# Side-chain swaps in a nanobody against GABA type A receptor associated protein like 1

The target was GABA type A receptor associated protein like 1: MKFQYKEDHPFEYRKKEGEKIRKKYPDRVPVIVEKAPKARVPDLDKRKYLVPSDLTVGQFYFLIRKRIHLRPEDALFFFVNNTIPPTSATMGQLYEDNHEEDYFLYVAYSDESVYGKKKALQTRVAAGLGTKEGTLVWH

The starting nanobody, numbered sequentially like the target, was: QLQLVESGGGLVQAGGSMRLSCAASGTIDDLVAGWHRQAPGKQRELVAKIFYGTAKYDDSVKGRFTISRDNTKNTVYLQMNSLKVEDTAVYYCAALKLDDSGKYYWGQGTQVTVSS

Computed backbone of the complex, before any changes:
Amino acid sequence: MKFQYKEDHPFEYRKKEGEKIRKKYPDRVPVIVEKAPKARVPDLDKRKYLVPSDLTVGQFYFLIRKRIHLRPEDALFFFVNNTIPPTSATMGQLYEDNHEEDYFLYVAYSDESVYGKKKALQTRVAAGLGTKEGTLVWH
Amino acid sequence: QLQLVESGGGLVQAGGSMRLSCAASGTIDDLVAGWHRQAPGKQRELVAKIFYGTAKYDDSVKGRFTISRDNTKNTVYLQMNSLKVEDTAVYYCAALKLDDSGKYYWGQGTQVTVSS
Repeated sequence: MKFQYKEDHPFEYRKKEGEKIRKKYPDRVPVIVEKAPKARVPDLDKRKYLVPSDLTVGQFYFLIRKRIHLRPEDALFFFVNNTIPPTSATMGQLYEDNHEEDYFLYVAYSDESVYGKKKALQTRVAAGLGTKEGTLVWH
Repeated sequence: QLQLVESGGGLVQAGGSMRLSCAASGTIDDLVAGWHRQAPGKQRELVAKIFYGTAKYDDSVKGRFTISRDNTKNTVYLQMNSLKVEDTAVYYCAALKLDDSGKYYWGQGTQVTVSS
């Protein structure tokens, strides 16, 4: 997946920062959150988060939804390694399974259930899928 | 600069109840809010924390203490029931912003003394 944070910072810089954060804050995980390509949702004003390991993925969805000002009916999907993570997992479990070699977890968000897909010919299908996924996240 | 001010501490008999309040100078909606305590000669320890309606408690207070928040008043509460002498400590309100480098904001503390 494509992340602007990786374009802005070389690998050695990111690895040094990730190692420092993990050593200093062992009960938290560093997370980069960016909008997926071609997604029709607002950008975040901040992309770097330090998240308690025991926070659930569902609780983190609530934070991001509020930060981008989504209405309750609007669909939102997270992608980690091109996969939608389960909302019942902890951010710590997600990090341990999916962090990159720079010690960051990379999370993309989109209004589409398929990473990088435009919302054109697929609107009815995505709305159906988003409704089911959204119901699990909308709490 | 978020500021936190605790109130509600004091002297209480063992078995009694007390409610602590923490007023925040700004919105606390997106924060992990919590209470820590420091007993004489001990390190500061987490008592309870709350984020988006989900609360977690230290085992020593589970079933006796309840954390809650009122976002319209930017206030966090700790209801303490069935108080024991070992609950005697300075209680600190804390808030954690997830997008601010992981720094805690702390109040100045309020003394709770449980007498037998």

Nothing here was measured; every structure and outcome is a computed prediction.

## L98F

The first swap put phenylalanine at Leu98 in the binder's CDR3. The leucine lay against target Pro52 and Leu63, and its backbone hydrogen-bonded to that of target Leu50.

Predicted binding was reduced, and the starting design remained the incumbent. The variant could not be placed reliably on the target, so a poor fit of the larger ring was only an inference.

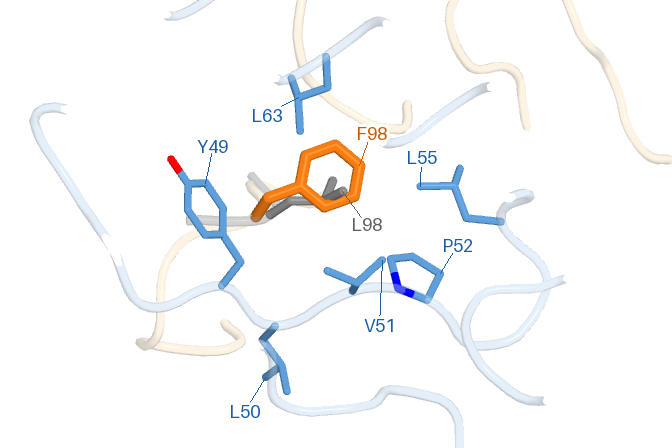
L98F beside target Leu50, Pro52 and Leu63, with the old side chain gray, the new one orange and target residues blue. Each close-up shows one of several predicted models, with close polar atoms joined by dashes; only those that persist from model to model count as bonds in the text.

## K56F

Binder Lys56 in CDR2 became phenylalanine. The lysine rested on target Asp54, forming a salt bridge with its carboxylate and a hydrogen bond to its backbone.

The modelled interaction got much weaker, and no dependable pose emerged. Phenylalanine can supply neither polar bond, which probably accounted for the loss.

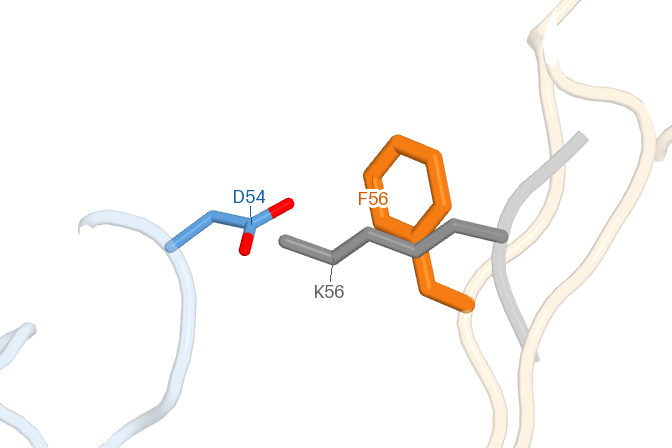
K56F next to target Asp54.

## Y104E

Tyr104 in the binder's CDR3, which only grazed target Arg28, was swapped for glutamate.

Predicted binding improved, and this variant became the incumbent. Glu104 formed a salt bridge with Arg28, suggesting that a complementary charge made better use of the arginine than a glancing ring had.

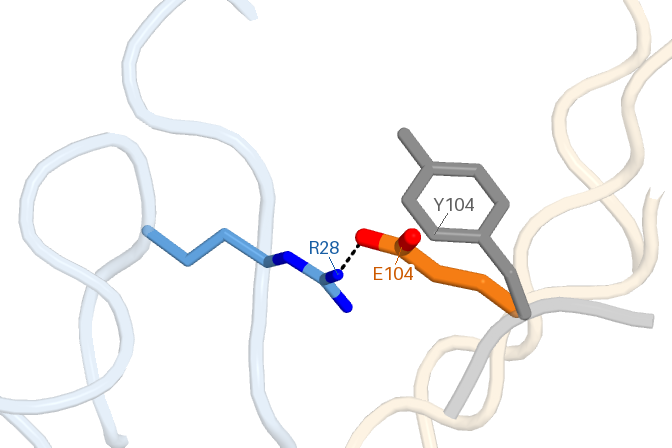
Y104E next to target Arg28.

## Y52F

This swap removed the hydroxyl from binder Tyr52, a CDR2 residue lying against Phe62, Leu63 and Lys66 on a target helix.

The modelled interface improved, and Phe52 was carried forward with Glu104. The ring touched the same residues, so the contacts did not explain the gain. Possibly this largely nonpolar patch offered the hydroxyl too little in return for displacing its water.

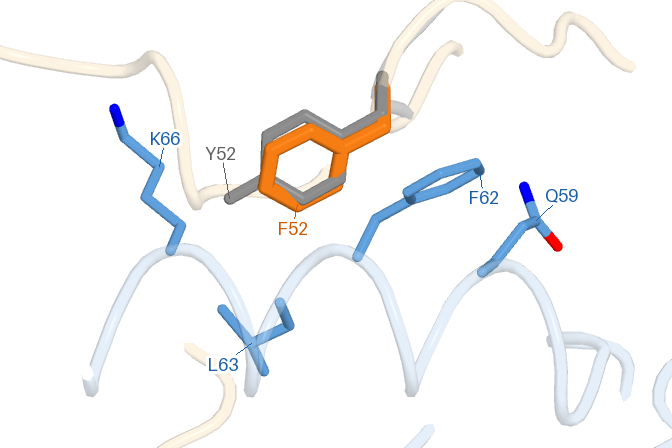
Y52F with target Gln59, Phe62, Leu63 and Lys66.

## F52I and D100Q

Binder Phe52, on target Phe62, Leu63 and Lys66, became isoleucine, while Asp100 in CDR3 became glutamine. The aspartate leaned on target Lys48 and shared a main-chain hydrogen bond with it.

Together the swaps were predicted to impair binding severely, and neither was kept. Gln100 preserved the Lys48 contacts, but Ile52 reached only Phe62, and binder Thr54 lost its packing against target Gln59. Reduced coverage of the helix seemed the likelier cause, although neither swap was tested alone.

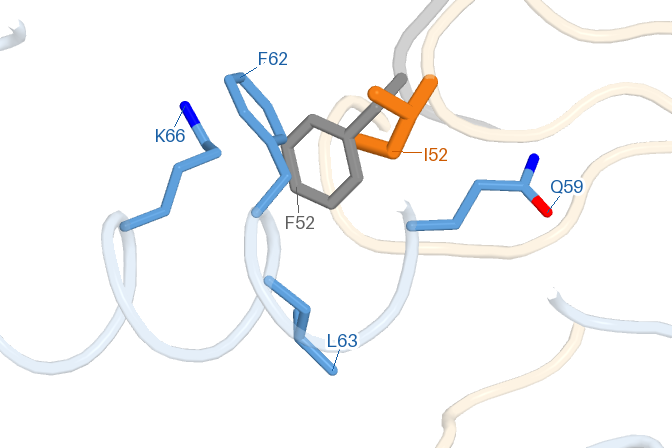
F52I with target Gln59, Phe62, Leu63 and Lys66.

## T54I

In the incumbent's CDR2, Thr54 sat against target Gln59. It was replaced by isoleucine, which is also beta-branched but larger and nonpolar.

The modelled interaction got stronger, and Ile54 joined the incumbent. Its partner was still Gln59, so no new contact accounted for the change; the extra hydrocarbon may have covered the glutamine more fully.

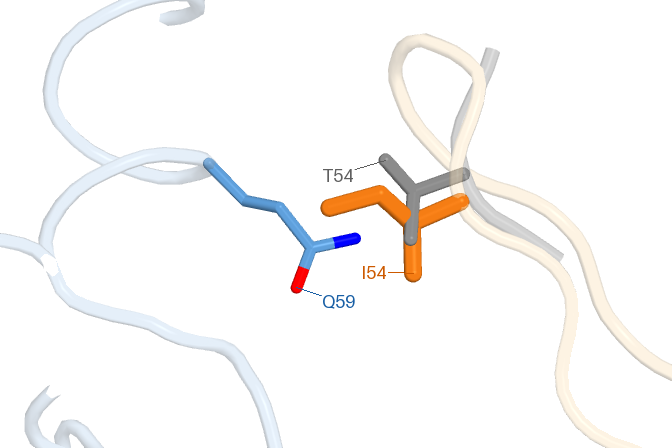
T54I beside target Gln59.

## L98W

Tryptophan replaced binder Leu98, which still touched target Pro52 and Leu63 and paired with the backbone of Leu50.

Predicted binding fell sharply, leaving the incumbent in place. There was no trustworthy pose to inspect, but the indole was plausibly too bulky for the space the leucine occupied.

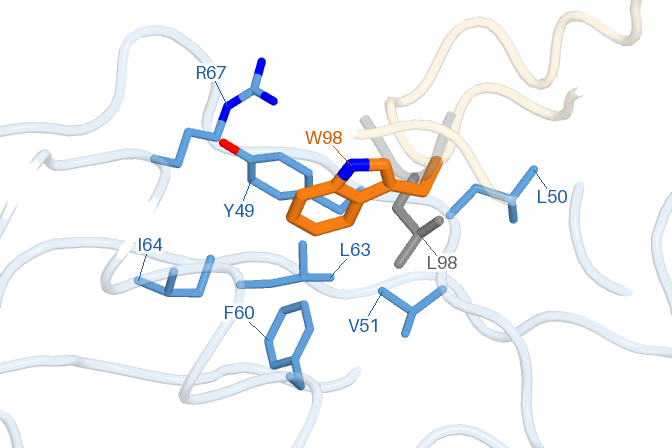
L98W among target Tyr49, Leu50, Val51, Phe60, Leu63, Ile64 and Arg67.

## L98F with Phe52, Ile54 and Glu104 in place

Phenylalanine was tried again at binder position 98, now in the updated incumbent, where leucine made the same contacts with target Leu50, Pro52 and Leu63.

The modelled interface deteriorated markedly, and leucine stayed. Phe98 retained those contacts and added target Leu55. Binder Asp99 and Asp100 gained salt bridges to target Lys46 and Lys48, respectively, but Asp99 lost its packing on target Lys46 and Tyr49, as did binder Asp29 on target Lys66. The ring seemed to fit only at a cost to the surrounding interface.

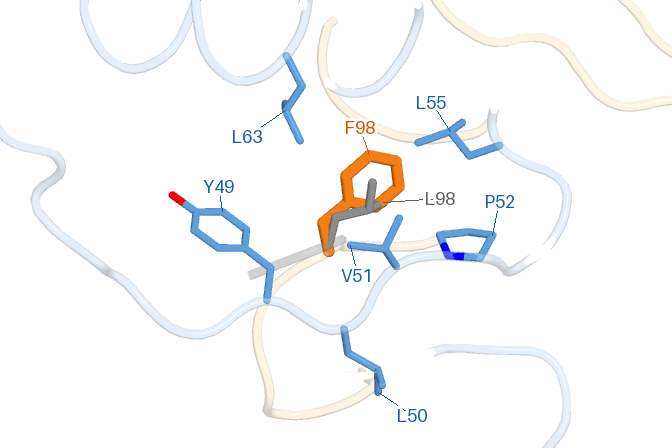
L98F with target Leu50, Pro52, Leu55 and Leu63.

## L98G

This swap took binder Leu98 to glycine, removing the side chain that met target Pro52 and Leu63.

Predicted binding was greatly reduced, and the variant, which had no reliable pose, was dropped. Glycine probably left the hydrophobic site empty and loosened the backbone that had paired with target Leu50. Taken with the aromatic swaps, this pointed to a site sized for leucine.

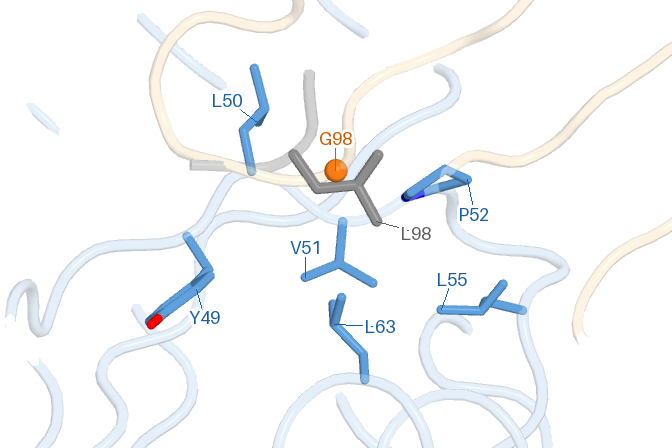
L98G with target Leu50, Pro52, Leu55 and Leu63.

## D30Q and L98F

Binder Asp30 in CDR1, which touched target Leu63 and formed a salt bridge with Arg67, became glutamine. Binder Leu98, the partner of target Leu50, Pro52 and Leu63, again became phenylalanine.

The modelled interaction was far weaker, and the incumbent stood. Gln30 lay along target Leu63, Lys66 and Arg67, with a hydrogen bond in place of the salt bridge. Phe98 again reached target Leu55, and binder Asp29 and Asp99 lost the same packing as before. Since L98F alone had been very costly, the glutamine's own effect could not be judged.

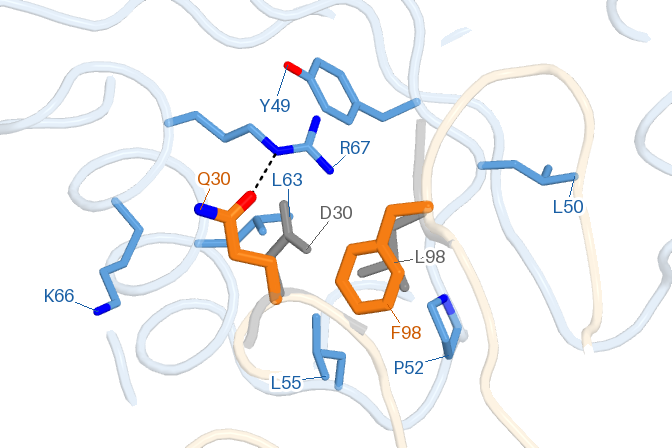
L98F and D30Q with target Leu50, Pro52, Leu55, Leu63, Lys66 and Arg67.

## K49G

Glycine replaced Lys49 in the binder's CDR2, a salt-bridge partner of target Asp54.

The swap was predicted to impair binding heavily and was not retained. Gly49 made no consistent contact, and the nanobody shifted on the target. Among other changes, binder Lys56 came to rest on Asp54 but lost its hydrogen bond to that residue's backbone. Lys49 therefore appeared to help set the binder's orientation, though glycine's flexibility may also have contributed.

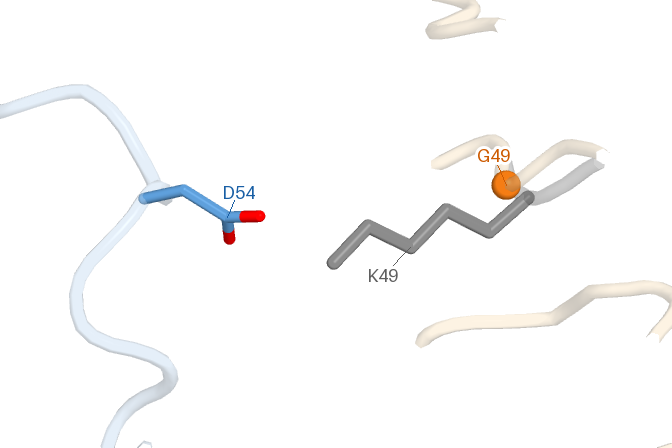
K49G next to target Asp54.

## L96Y

Leu96 in the binder's CDR3, nestled against target Arg28 and Pro52, became tyrosine.

Predicted binding dropped steeply, so leucine was kept. Tyr96 touched the same residues, and binder Leu98 gained contact with target Val51 and Phe60. However, the backbone hydrogen bond from binder Gly102 to Arg28 disappeared, as did the salt bridge from binder Lys56 to target Asp54. The larger ring may have pushed these polar pairs out of alignment.

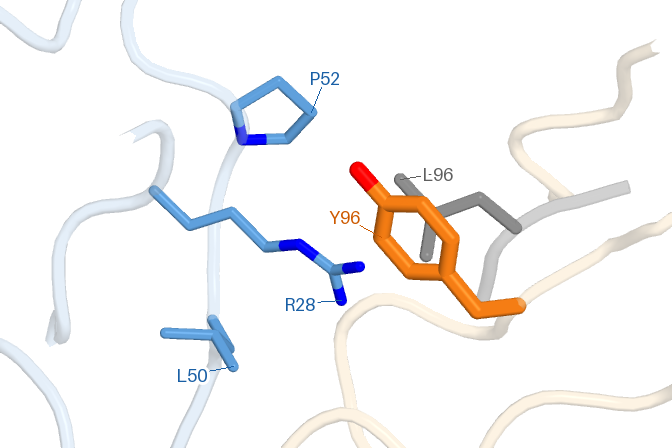
L96Y with target Arg28, Leu50 and Pro52.

## F51V and E104W

Binder Phe51 in CDR2 became valine, and Glu104 became tryptophan. Phe51 had covered target Leu55, Gln59 and Leu63, with a backbone hydrogen bond to Gln59, while Glu104 paired with target Arg28.

The modelled interface deteriorated badly, and both swaps were discarded. The complex could not be modelled with confidence. Losing either the aromatic packing or the charge pair could have been responsible, and this variant did not separate them.

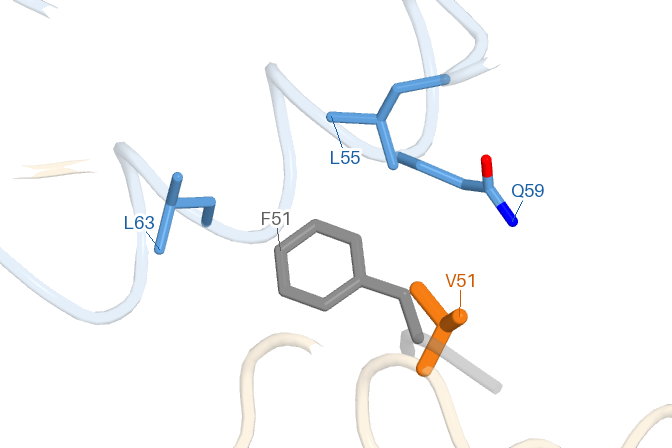
F51V with target Leu55, Gln59 and Leu63.

## D30E and D100G

Binder Asp30, on target Leu63 and salt-bridged to Arg67, was lengthened to glutamate, and binder Asp100 became glycine. In the incumbent, Asp100 packed and formed a salt bridge with target Lys46, and its backbone bonded to that of Lys48.

Predicted binding improved, and both swaps entered the incumbent. Glu30 kept the Arg67 salt bridge while lying along Leu63, Lys66 and Arg67. Gly100 preserved the backbone bond, and binder Asp99 took up a salt bridge with Lys46, giving up target Tyr49 and Arg67. The longer acid may have suited the helix better, or glycine may have let CDR3 settle; neither could be credited alone.

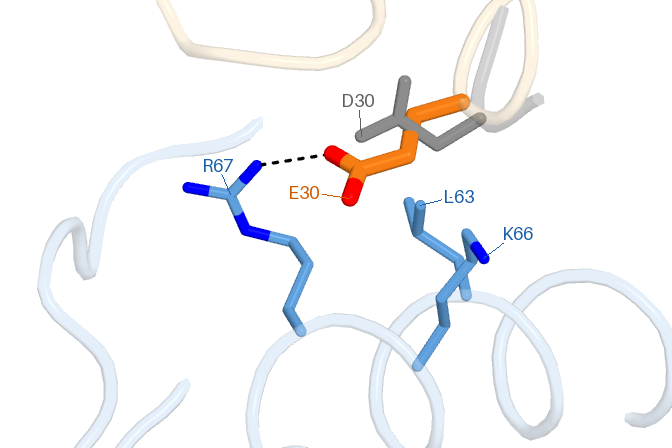
D30E with target Leu63, Lys66 and Arg67.

## E30W

Tryptophan replaced binder Glu30, which ran along target Leu63, Lys66 and Arg67 and paired with the arginine's charge.

The modelled interaction became much weaker, with no credible pose, and glutamate stayed. A bulky, neutral ring was presumably a poor match for this basic stretch of helix.

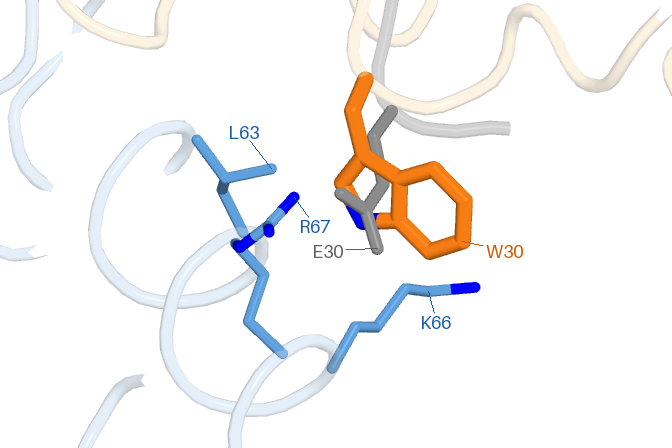
E30W with target Leu63, Lys66 and Arg67.

## The resulting design and what the predictions favored

The best design carried D30E, Y52F, T54I, D100G and Y104E: QLQLVESGGGLVQAGGSMRLSCAASGTIDELVAGWHRQAPGKQRELVAKIFFGIAKYDDSVKGRFTISRDNTKNTVYLQMNSLKVEDTAVYYCAALKLDGSGKEYWGQGTQVTVSS

Its predicted binding was far better than that of the start, and its interface was modelled with confidence.

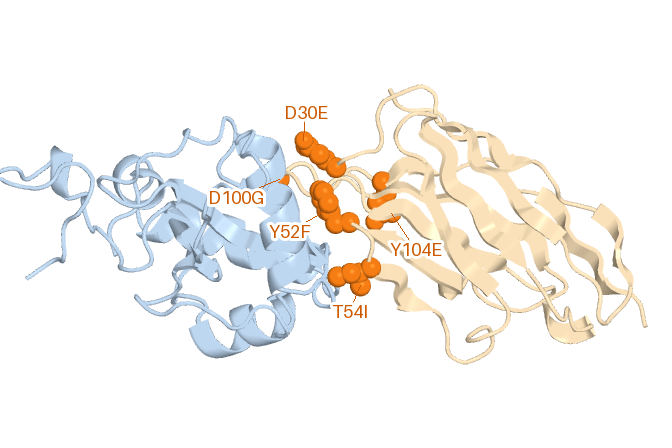
The whole complex, with the target pale blue, the binder pale orange and side chains that differ from the start as orange spheres.

The predictions favored a closely fitted hydrophobic center. In the binder's CDR3, that meant leucines at 96 and 98 around target Pro52, with backbone bonds from positions 98 and 100 to target Leu50 and Lys48. In CDR2, it meant phenylalanine at 52 and isoleucine at 54 against the target helix, and probably the ring of Phe51 as well.

Around that center, they favored complementary charges: binder lysines at 49 and 56 facing target Asp54, and binder acids at 29, 30, 99 and 104 facing target Lys66, Arg67, Lys46 and Arg28, respectively. Positions 29 and 99 were never swapped, so their roles rested on contacts alone.

They disfavored aromatic rings at binder positions 30, 56, 96 and 98, and glycine at 49 or 98. Smaller side chains at 51 and 52 and tryptophan at 104 also fared poorly, though only in paired swaps. Extra contacts from a larger residue did not improve predicted binding when they came with disruption around the central leucines.